Engineer: This site on a GyrI-like domain-containing protein from Bacillaceae mixes aromatic and aliphatic side chains with acidic and basic ones, across helices, strands and loops. An antibody Fv has to cover the greasy parts without stranding the charges.

The target sequence: MEIIKLEPFCIVGMKVVCDWRGLSVEMPKAWEEIRNRVMEIENLESNEFYDICLRVQGEEFTQLVGCRVFEINDVPPGMTGVLIPAASYAYFHHLRPENEIADSFGKLHGWVKEQGYTVDPTDFKIQKSSHPQEDGHHLYLRIQNI

The starting Fv: VH: QVQLQESGPGLVKPSETLSLTCTVSGGSIDGFFWAWGWIRQPPGKGLEWIGSIIFSGISAYNPSLKSRVTISVDTSKNQFSLKMNSMTAADTAVYYCARDNDLWFTSPIPGDPGQFDYWGQGTLVTVSS VL: QSALTQPPSVSGAPGQRVAISCTGSSANIGTRFGVHWYQQLPRTAPKLLIYGAKYRNSGVPDRFSGSQSGTSASLVITGLQPEDEADYFCQSLDSSNSGDVFGTGTKVTVL

Predicted complex (target, then binder):
Amino acid sequence: MEIIKLEPFCIVGMKVVCDWRGLSVEMPKAWEEIRNRVMEIENLESNEFYDICLRVQGEEFTQLVGCRVFEINDVPPGMTGVLIPAASYAYFHHLRPENEIADSFGKLHGWVKEQGYTVDPTDFKIQKSSHPQEDGHHLYLRIQNI
Amino acid sequence: QVQLQESGPGLVKPSETLSLTCTVSGGSIDGFFWAWGWIRQPPGKGLEWIGSIIFSGISAYNPSLKSRVTISVDTSKNQFSLKMNSMTAADTAVYYCARDNDLWFTSPIPGDPGQFDYWGQGTLVTVSS
Amino acid sequence: QSALTQPPSVSGAPGQRVAISCTGSSANIGTRFGVHWYQQLPRTAPKLLIYGAKYRNSGVPDRFSGSQSGTSASLVITGLQPEDEADYFCQSLDSSNSGDVFGTGTKVTVL
């Protein structure tokens, strides 16, 4: 586990806005749609998929499932282009089965506290996955200054 | 290893409020990636989901119970709690707390939400006058 | 739907195959949600056995397998052993109320 800084990057993908229990219904739909429609995205930087928590505000979650692009240009219908600003993250490369990813995020969160930092509760998660999933999952928790 | 333990009274009078607490050890409750649930089982019968909560206090409830149930979380004590008002004999059951592996962000496999991977041992609550 | 339908009991001799059905509706099993299966030994809490219709939880022997089709799911135990005698429950998310629904439960008896 380590702390890293990510430079700004651009994502094009499916935005989901709903309450907590709505995520269980809408996120699988968003994943299926982005996987079927990735060929529509211009300026793809890689074929890796990102799941990003853009915001938690009250009971509302805003998620983005998409692909990294060199620049946001012609965005396909129903998709959103977003610039992710530079920030510092706690990072872990998860190589175990997908149903254990939440355990890894929990351990990473505990490790952040041990390092004397806090996780940003309003913009707190990036998950990157290869397609096909050959390199496991890259887990990022955005950290705040302490 | 994550462990859950229920605590609270085993006997409640009709019309009174049940109050149960689940203590989590071997892991932190204040992670974004977990939901914490209450499930009950009447003697000799099946399982019924009561409700779930995440660390921020956002909760979801079984619609048939929602009007009389409140779930809360205390991250400083690593605990979450159940209050159920207006208890009746029909509410006599073993009450379990459990961790929900919230997979909305972790799996491209359709239909994986709501898996309860760790359970407490359960506590019998009897509603009797 | 207040519960998923399971047979009340199934039985088999040691070494045999048993199958447990779980029947729901288009609001739960018939959607994108995988069915989960729990084993409950006498006087103990349930334990997660199968998740996402077919994936075994850590430490679960490969004689346990799951499948899902249409509005139904199935748990199969091959090479039945005495320690498999327990109650088994299926579970799914119900999209109509964004809540969890459990099956009625099946007692497996080893003869």

Analyst: Every structure and binding effect here comes from computation, not measurement. Numbering runs sequentially along each chain. H: and L: mark the antibody's heavy and light chains, and residues without a prefix are the target's.

Engineer: Does H:W34F+L:R32Y favour or disfavour binding?

Analyst: It is predicted to favour binding, and becomes the template. In CDR-H1, H:F34 covers A102 and D103 as the tryptophan did. In CDR-L1, L:R32 lay against P28 and K29 and formed a salt bridge with E32. The tyrosine rests on K29 and E32 and hydrogen-bonds to E32. It may help to keep a polar partner for E32 without a positive charge beside K29, but either substitution could be responsible.

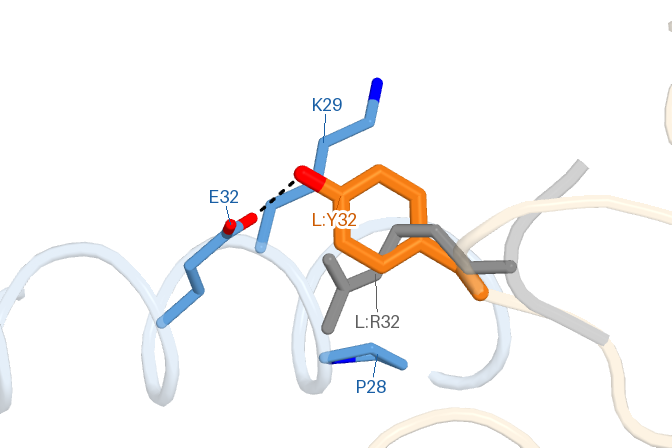
L:R32Y beside P28, K29 and E32, with the old side chain gray, the new one orange and target residues blue. Dashes in these pictures mark polar contacts in a single prediction; the text counts only contacts that most of the models share.

Engineer: Is H:F33L better, worse or a tie?

Analyst: Worse, by prediction, so the template stays. This CDR-H1 ring lies against A102, F105, F124 and L141. Leucine keeps A102 and F105 but loses the others, suggesting it is too small for this hydrophobic patch. New contacts from H:F32 to L141 and H:F105 to F61 do not compensate.

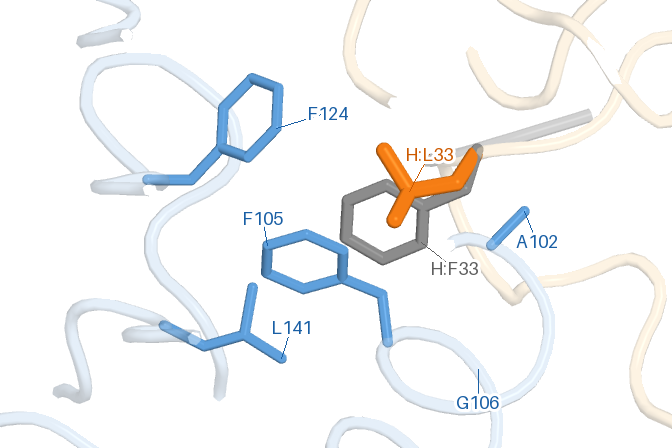
H:F33L with A102, F105, G106, F124 and L141.

Engineer: Is H:I53P+L:N57A an upgrade or a downgrade?

Analyst: A large predicted downgrade, and it is dropped. H:I53 in CDR-H2 only grazed W20, and L:N57 in CDR-L2 only grazed N99. The variant has no reliable modelled pose, so there are no new contacts to read. Proline restricts the backbone and removes its amide hydrogen, which could distort CDR-H2, though the alanine cannot be cleared of blame.

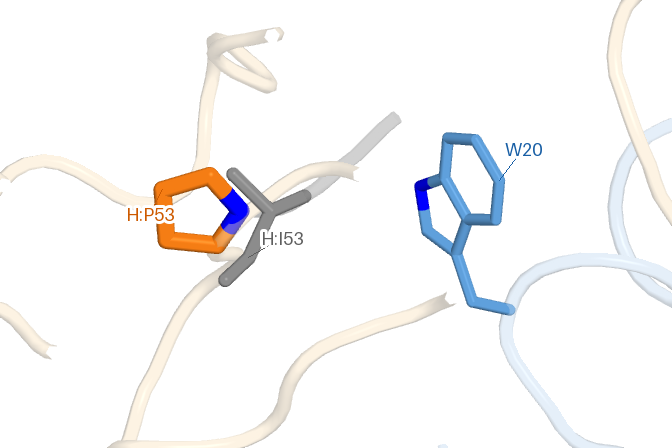
H:I53P with W20.

Engineer: Does H:F34S help or hurt binding?

Analyst: Neither, in the prediction, so H:F34 stays. Serine gives up the ring's packing on A102 and D103 and merely brushes A102, while L:N57 gains a hydrogen bond to N99. Either the ring contributes little or that bond offsets its loss.

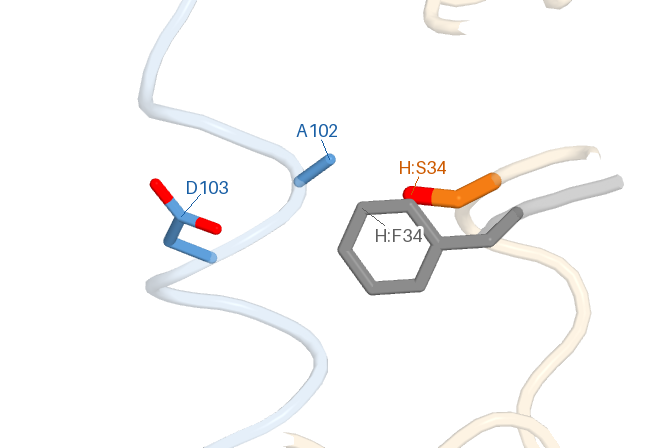
H:F34S with A102 and D103.

Engineer: How would you tag H:L103F?

Analyst: A predicted tie, leaving the template alone. This CDR-H3 leucine sits against W20. Phenylalanine keeps that contact and adds F61, while H:P108 reaches H137. The extra contact brings no evident benefit.

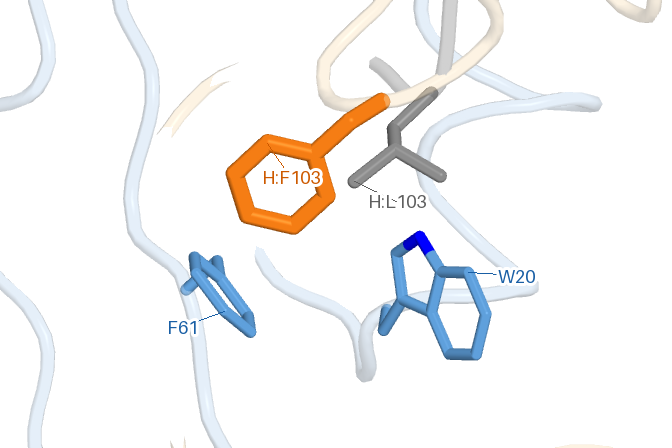
H:L103F with W20 and F61.

Engineer: Is H:I54L a step up or down?

Analyst: A computed step up, and the new template. Both isomers pack against W20 from CDR-H2. Elsewhere, H:I58 gains contact with F61 and L:F33 with S24. Moving the side chain's branch away from the backbone may let the surrounding interface settle more snugly.

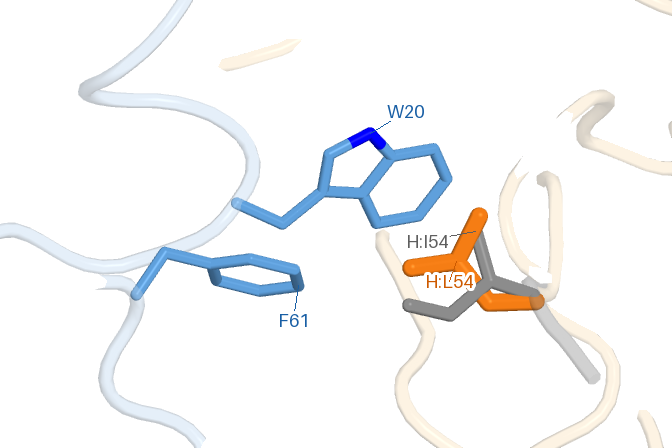
H:I54L with W20 and F61.

Engineer: Does H:I58F+H:A60Q favour binding?

Analyst: It is expected to disfavour binding, and is not kept. At CDR-H2 position 58, the ring retains W20 and E59 but trades F61 for D19. Glutamine touches W20 and R21, as alanine did. H:D100 and H:D102 gain salt bridges to R21, and H:D102 a hydrogen bond to S24. However, H:F32 leaves P121, L:F33 leaves S24, and L:S98 loses its backbone hydrogen bond to R21. The added bulk may shift the Fv, at a cost the new polar contacts cannot repay.

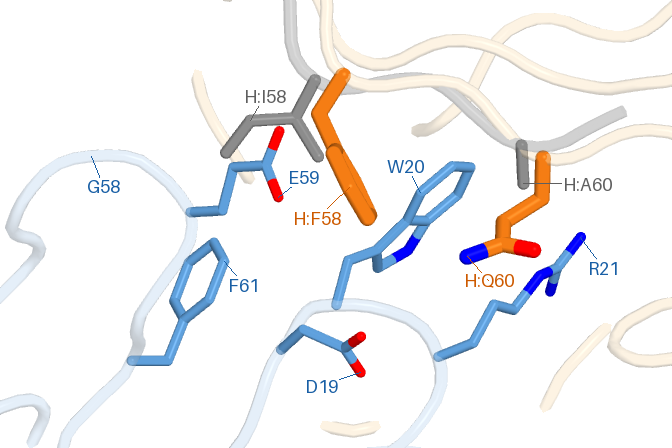
H:I58F+H:A60Q with D19, W20, R21, G58, E59 and F61.

Engineer: Better, worse or tie for H:N101R+L:Y51W?

Analyst: A tie as modelled, so neither is adopted. H:N101 in CDR-H3 hydrogen-bonds to the backbone of N99, and framework residue L:Y51 both packs on N99 and hydrogen-bonds to it. The replacements only pack there. Meanwhile H:W104 moves from F61 to S24 and M27, and H:F105 picks up F61. Repacking may balance the lost bonds.

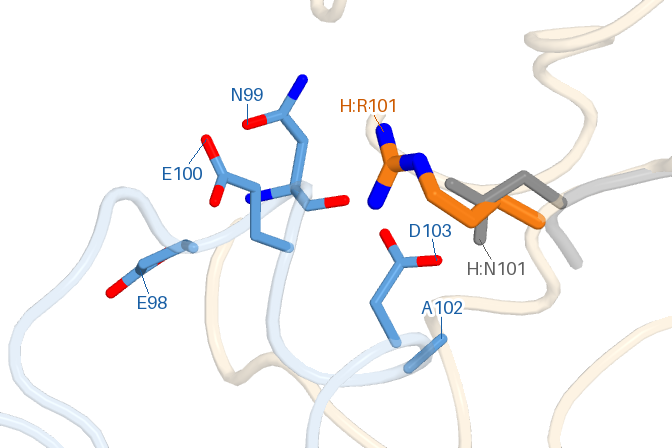
H:N101R with E98, N99, E100, A102 and D103.

Engineer: Upgrade or downgrade for H:S107N?

Analyst: Neither; a predicted sideways move, and the template stands. This CDR-H3 serine skims W31, R35 and E98. Asparagine skims W31, R35, Q127, S129 and H137 without gripping any. H:D117 also ends up clear of the like-charged D103, to no apparent advantage.

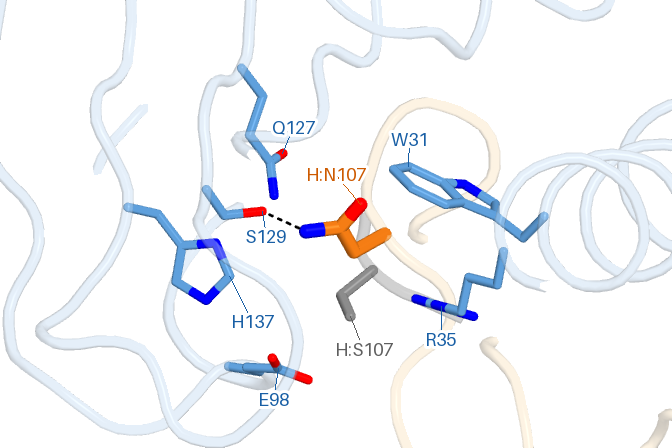
H:S107N with W31, R35, E98, Q127, S129 and H137.

Engineer: On the current template, does H:F33L favour or disfavour binding?

Analyst: It strongly disfavours predicted binding, and phenylalanine stays. The ring here spans A102, F105, G106, H109 and L141, whereas leucine holds only A102 and F105. H:W104 also trades W20 for M27, and L:L93 meets S24. Leucine falling short in both backgrounds suggests this patch needs a ring's broad, flat face.

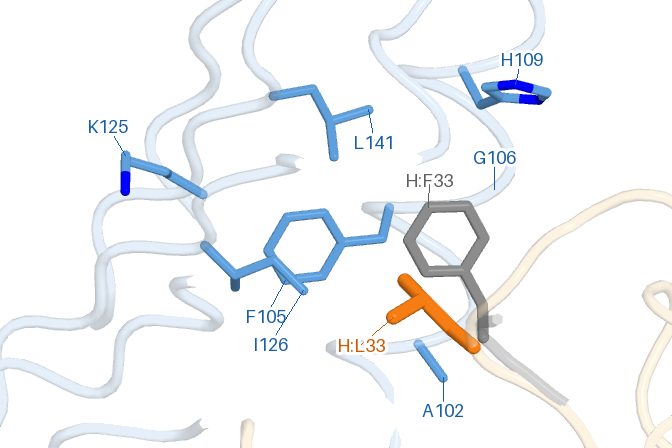
H:F33L with A102, F105, G106, H109, K125, I126 and L141.

Engineer: Which tag fits H:D30E+H:F33Y?

Analyst: Better, by a large computed margin, and it becomes the template. Tyrosine keeps all the phenylalanine's packing and adds a hydrogen bond to H109. Nearby in CDR-H1, glutamate preserves the aspartate's salt bridge to K113 and packs on H109 in place of a backbone hydrogen bond. A hydroxyl plausibly suits the patch's polar edge, and a longer acid may reach K113 more comfortably, but their shares cannot be separated.

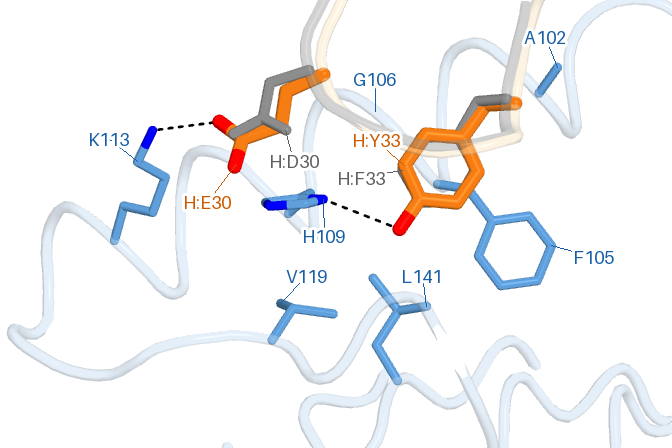
H:D30E+H:F33Y with A102, F105, G106, H109, K113, V119 and L141.

Engineer: Is H:S107F+H:D112N an upgrade?

Analyst: A sideways move in the prediction, so it is set aside. The serine lightly touched W31 and E98, and the phenylalanine finds no lasting partner. CDR-H3 position 112 has none as either acid or amide, which fits the indifference. L:S98 loses its packing on R21 without obvious cost.

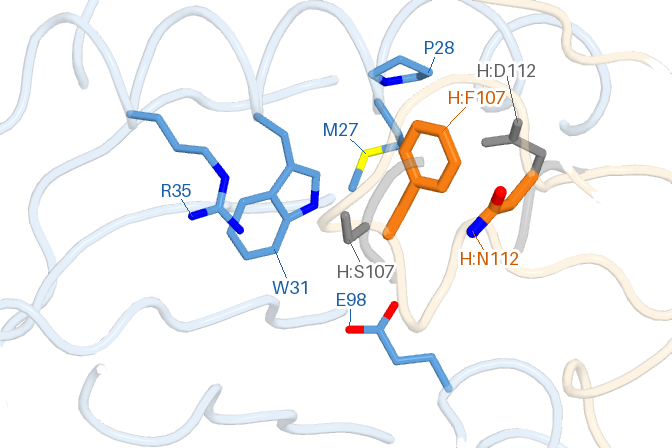
H:S107F+H:D112N with M27, P28, W31, R35 and E98.

Engineer: Does H:S107F alone help or hurt?

Analyst: It is predicted to do neither, and serine stays. This time the ring packs on W31, E98 and H137, where serine made only glancing contact. The contacts do not explain why that earns nothing.

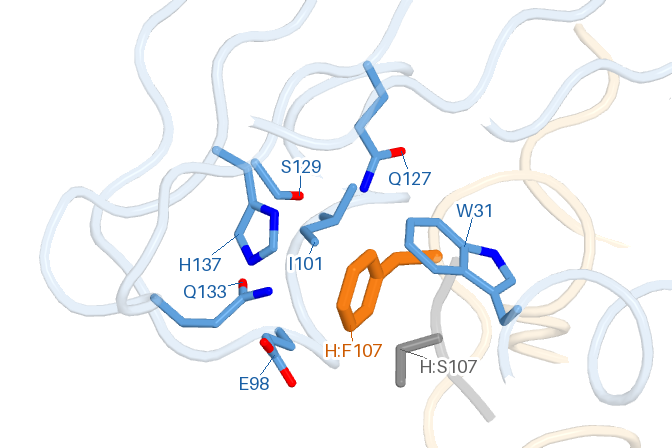
H:S107F with W31, E98, I101, Q127, S129, Q133 and H137, the old binder laid onto the new pose.

Engineer: And the tag for H:P108S?

Analyst: A predicted tie, so proline stays. Both residues rest against W31, suggesting that this stretch of CDR-H3 does not depend on proline's rigidity.

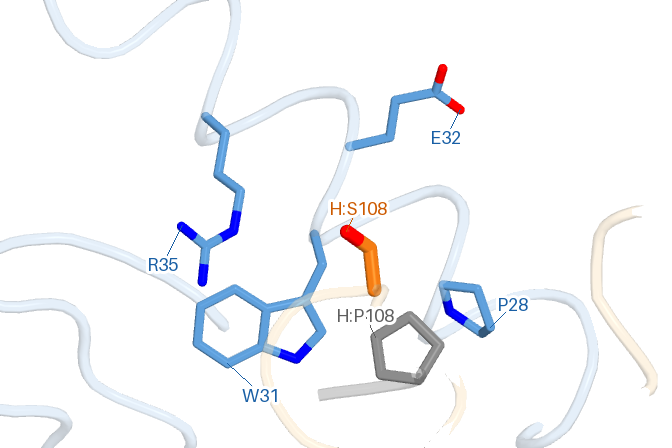
H:P108S with P28, W31, E32 and R35.

Engineer: Which design comes out best overall?

Analyst: The template carrying H:D30E+H:F33Y+H:W34F+H:I54L+L:R32Y. It is predicted to bind far better than the start, with a confidently modelled interface.

Its sequence: VH: QVQLQESGPGLVKPSETLSLTCTVSGGSIEGFYFAWGWIRQPPGKGLEWIGSILFSGISAYNPSLKSRVTISVDTSKNQFSLKMNSMTAADTAVYYCARDNDLWFTSPIPGDPGQFDYWGQGTLVTVSS VL: QSALTQPPSVSGAPGQRVAISCTGSSANIGTYFGVHWYQQLPRTAPKLLIYGAKYRNSGVPDRFSGSQSGTSASLVITGLQPEDEADYFCQSLDSSNSGDVFGTGTKVTVL

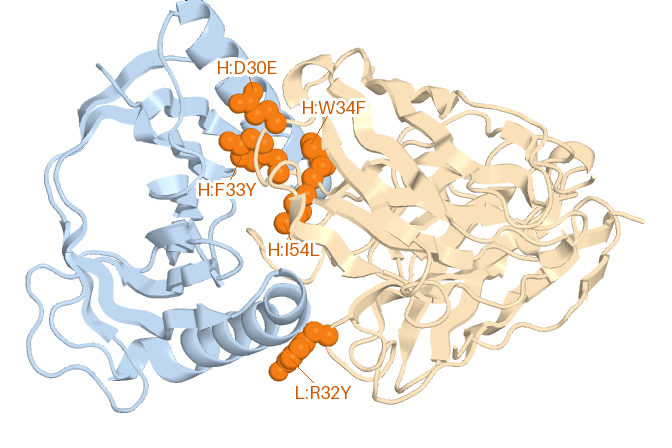
The whole final complex, with the target pale blue, the binder pale orange and side chains that differ from the start as orange spheres.

Engineer: So what does this target want from a binder?

Analyst: The predictions favour an aromatic ring at H:33 over A102, F105, G106 and L141. The best version is a tyrosine bonded to H109, paired with H:E30 reaching K113. Around W20, they favour leucine at H:54, with H:I58 and the small H:A60 retained. Tyrosine at L:32, bonded to E32, belongs to the best design too, though it only appears together with H:W34F.

The modelled interface also includes H:R99 paired with D103 and H:W104 against L23, F61 and Q63, but neither is varied. H:34, H:103, H:107 and H:108 tolerate their substitutions without gain, so extra contact alone is a poor guide. The predictions argue against leucine at H:33, the bulkier H:I58F+H:A60Q pair, and H:I53P+L:N57A.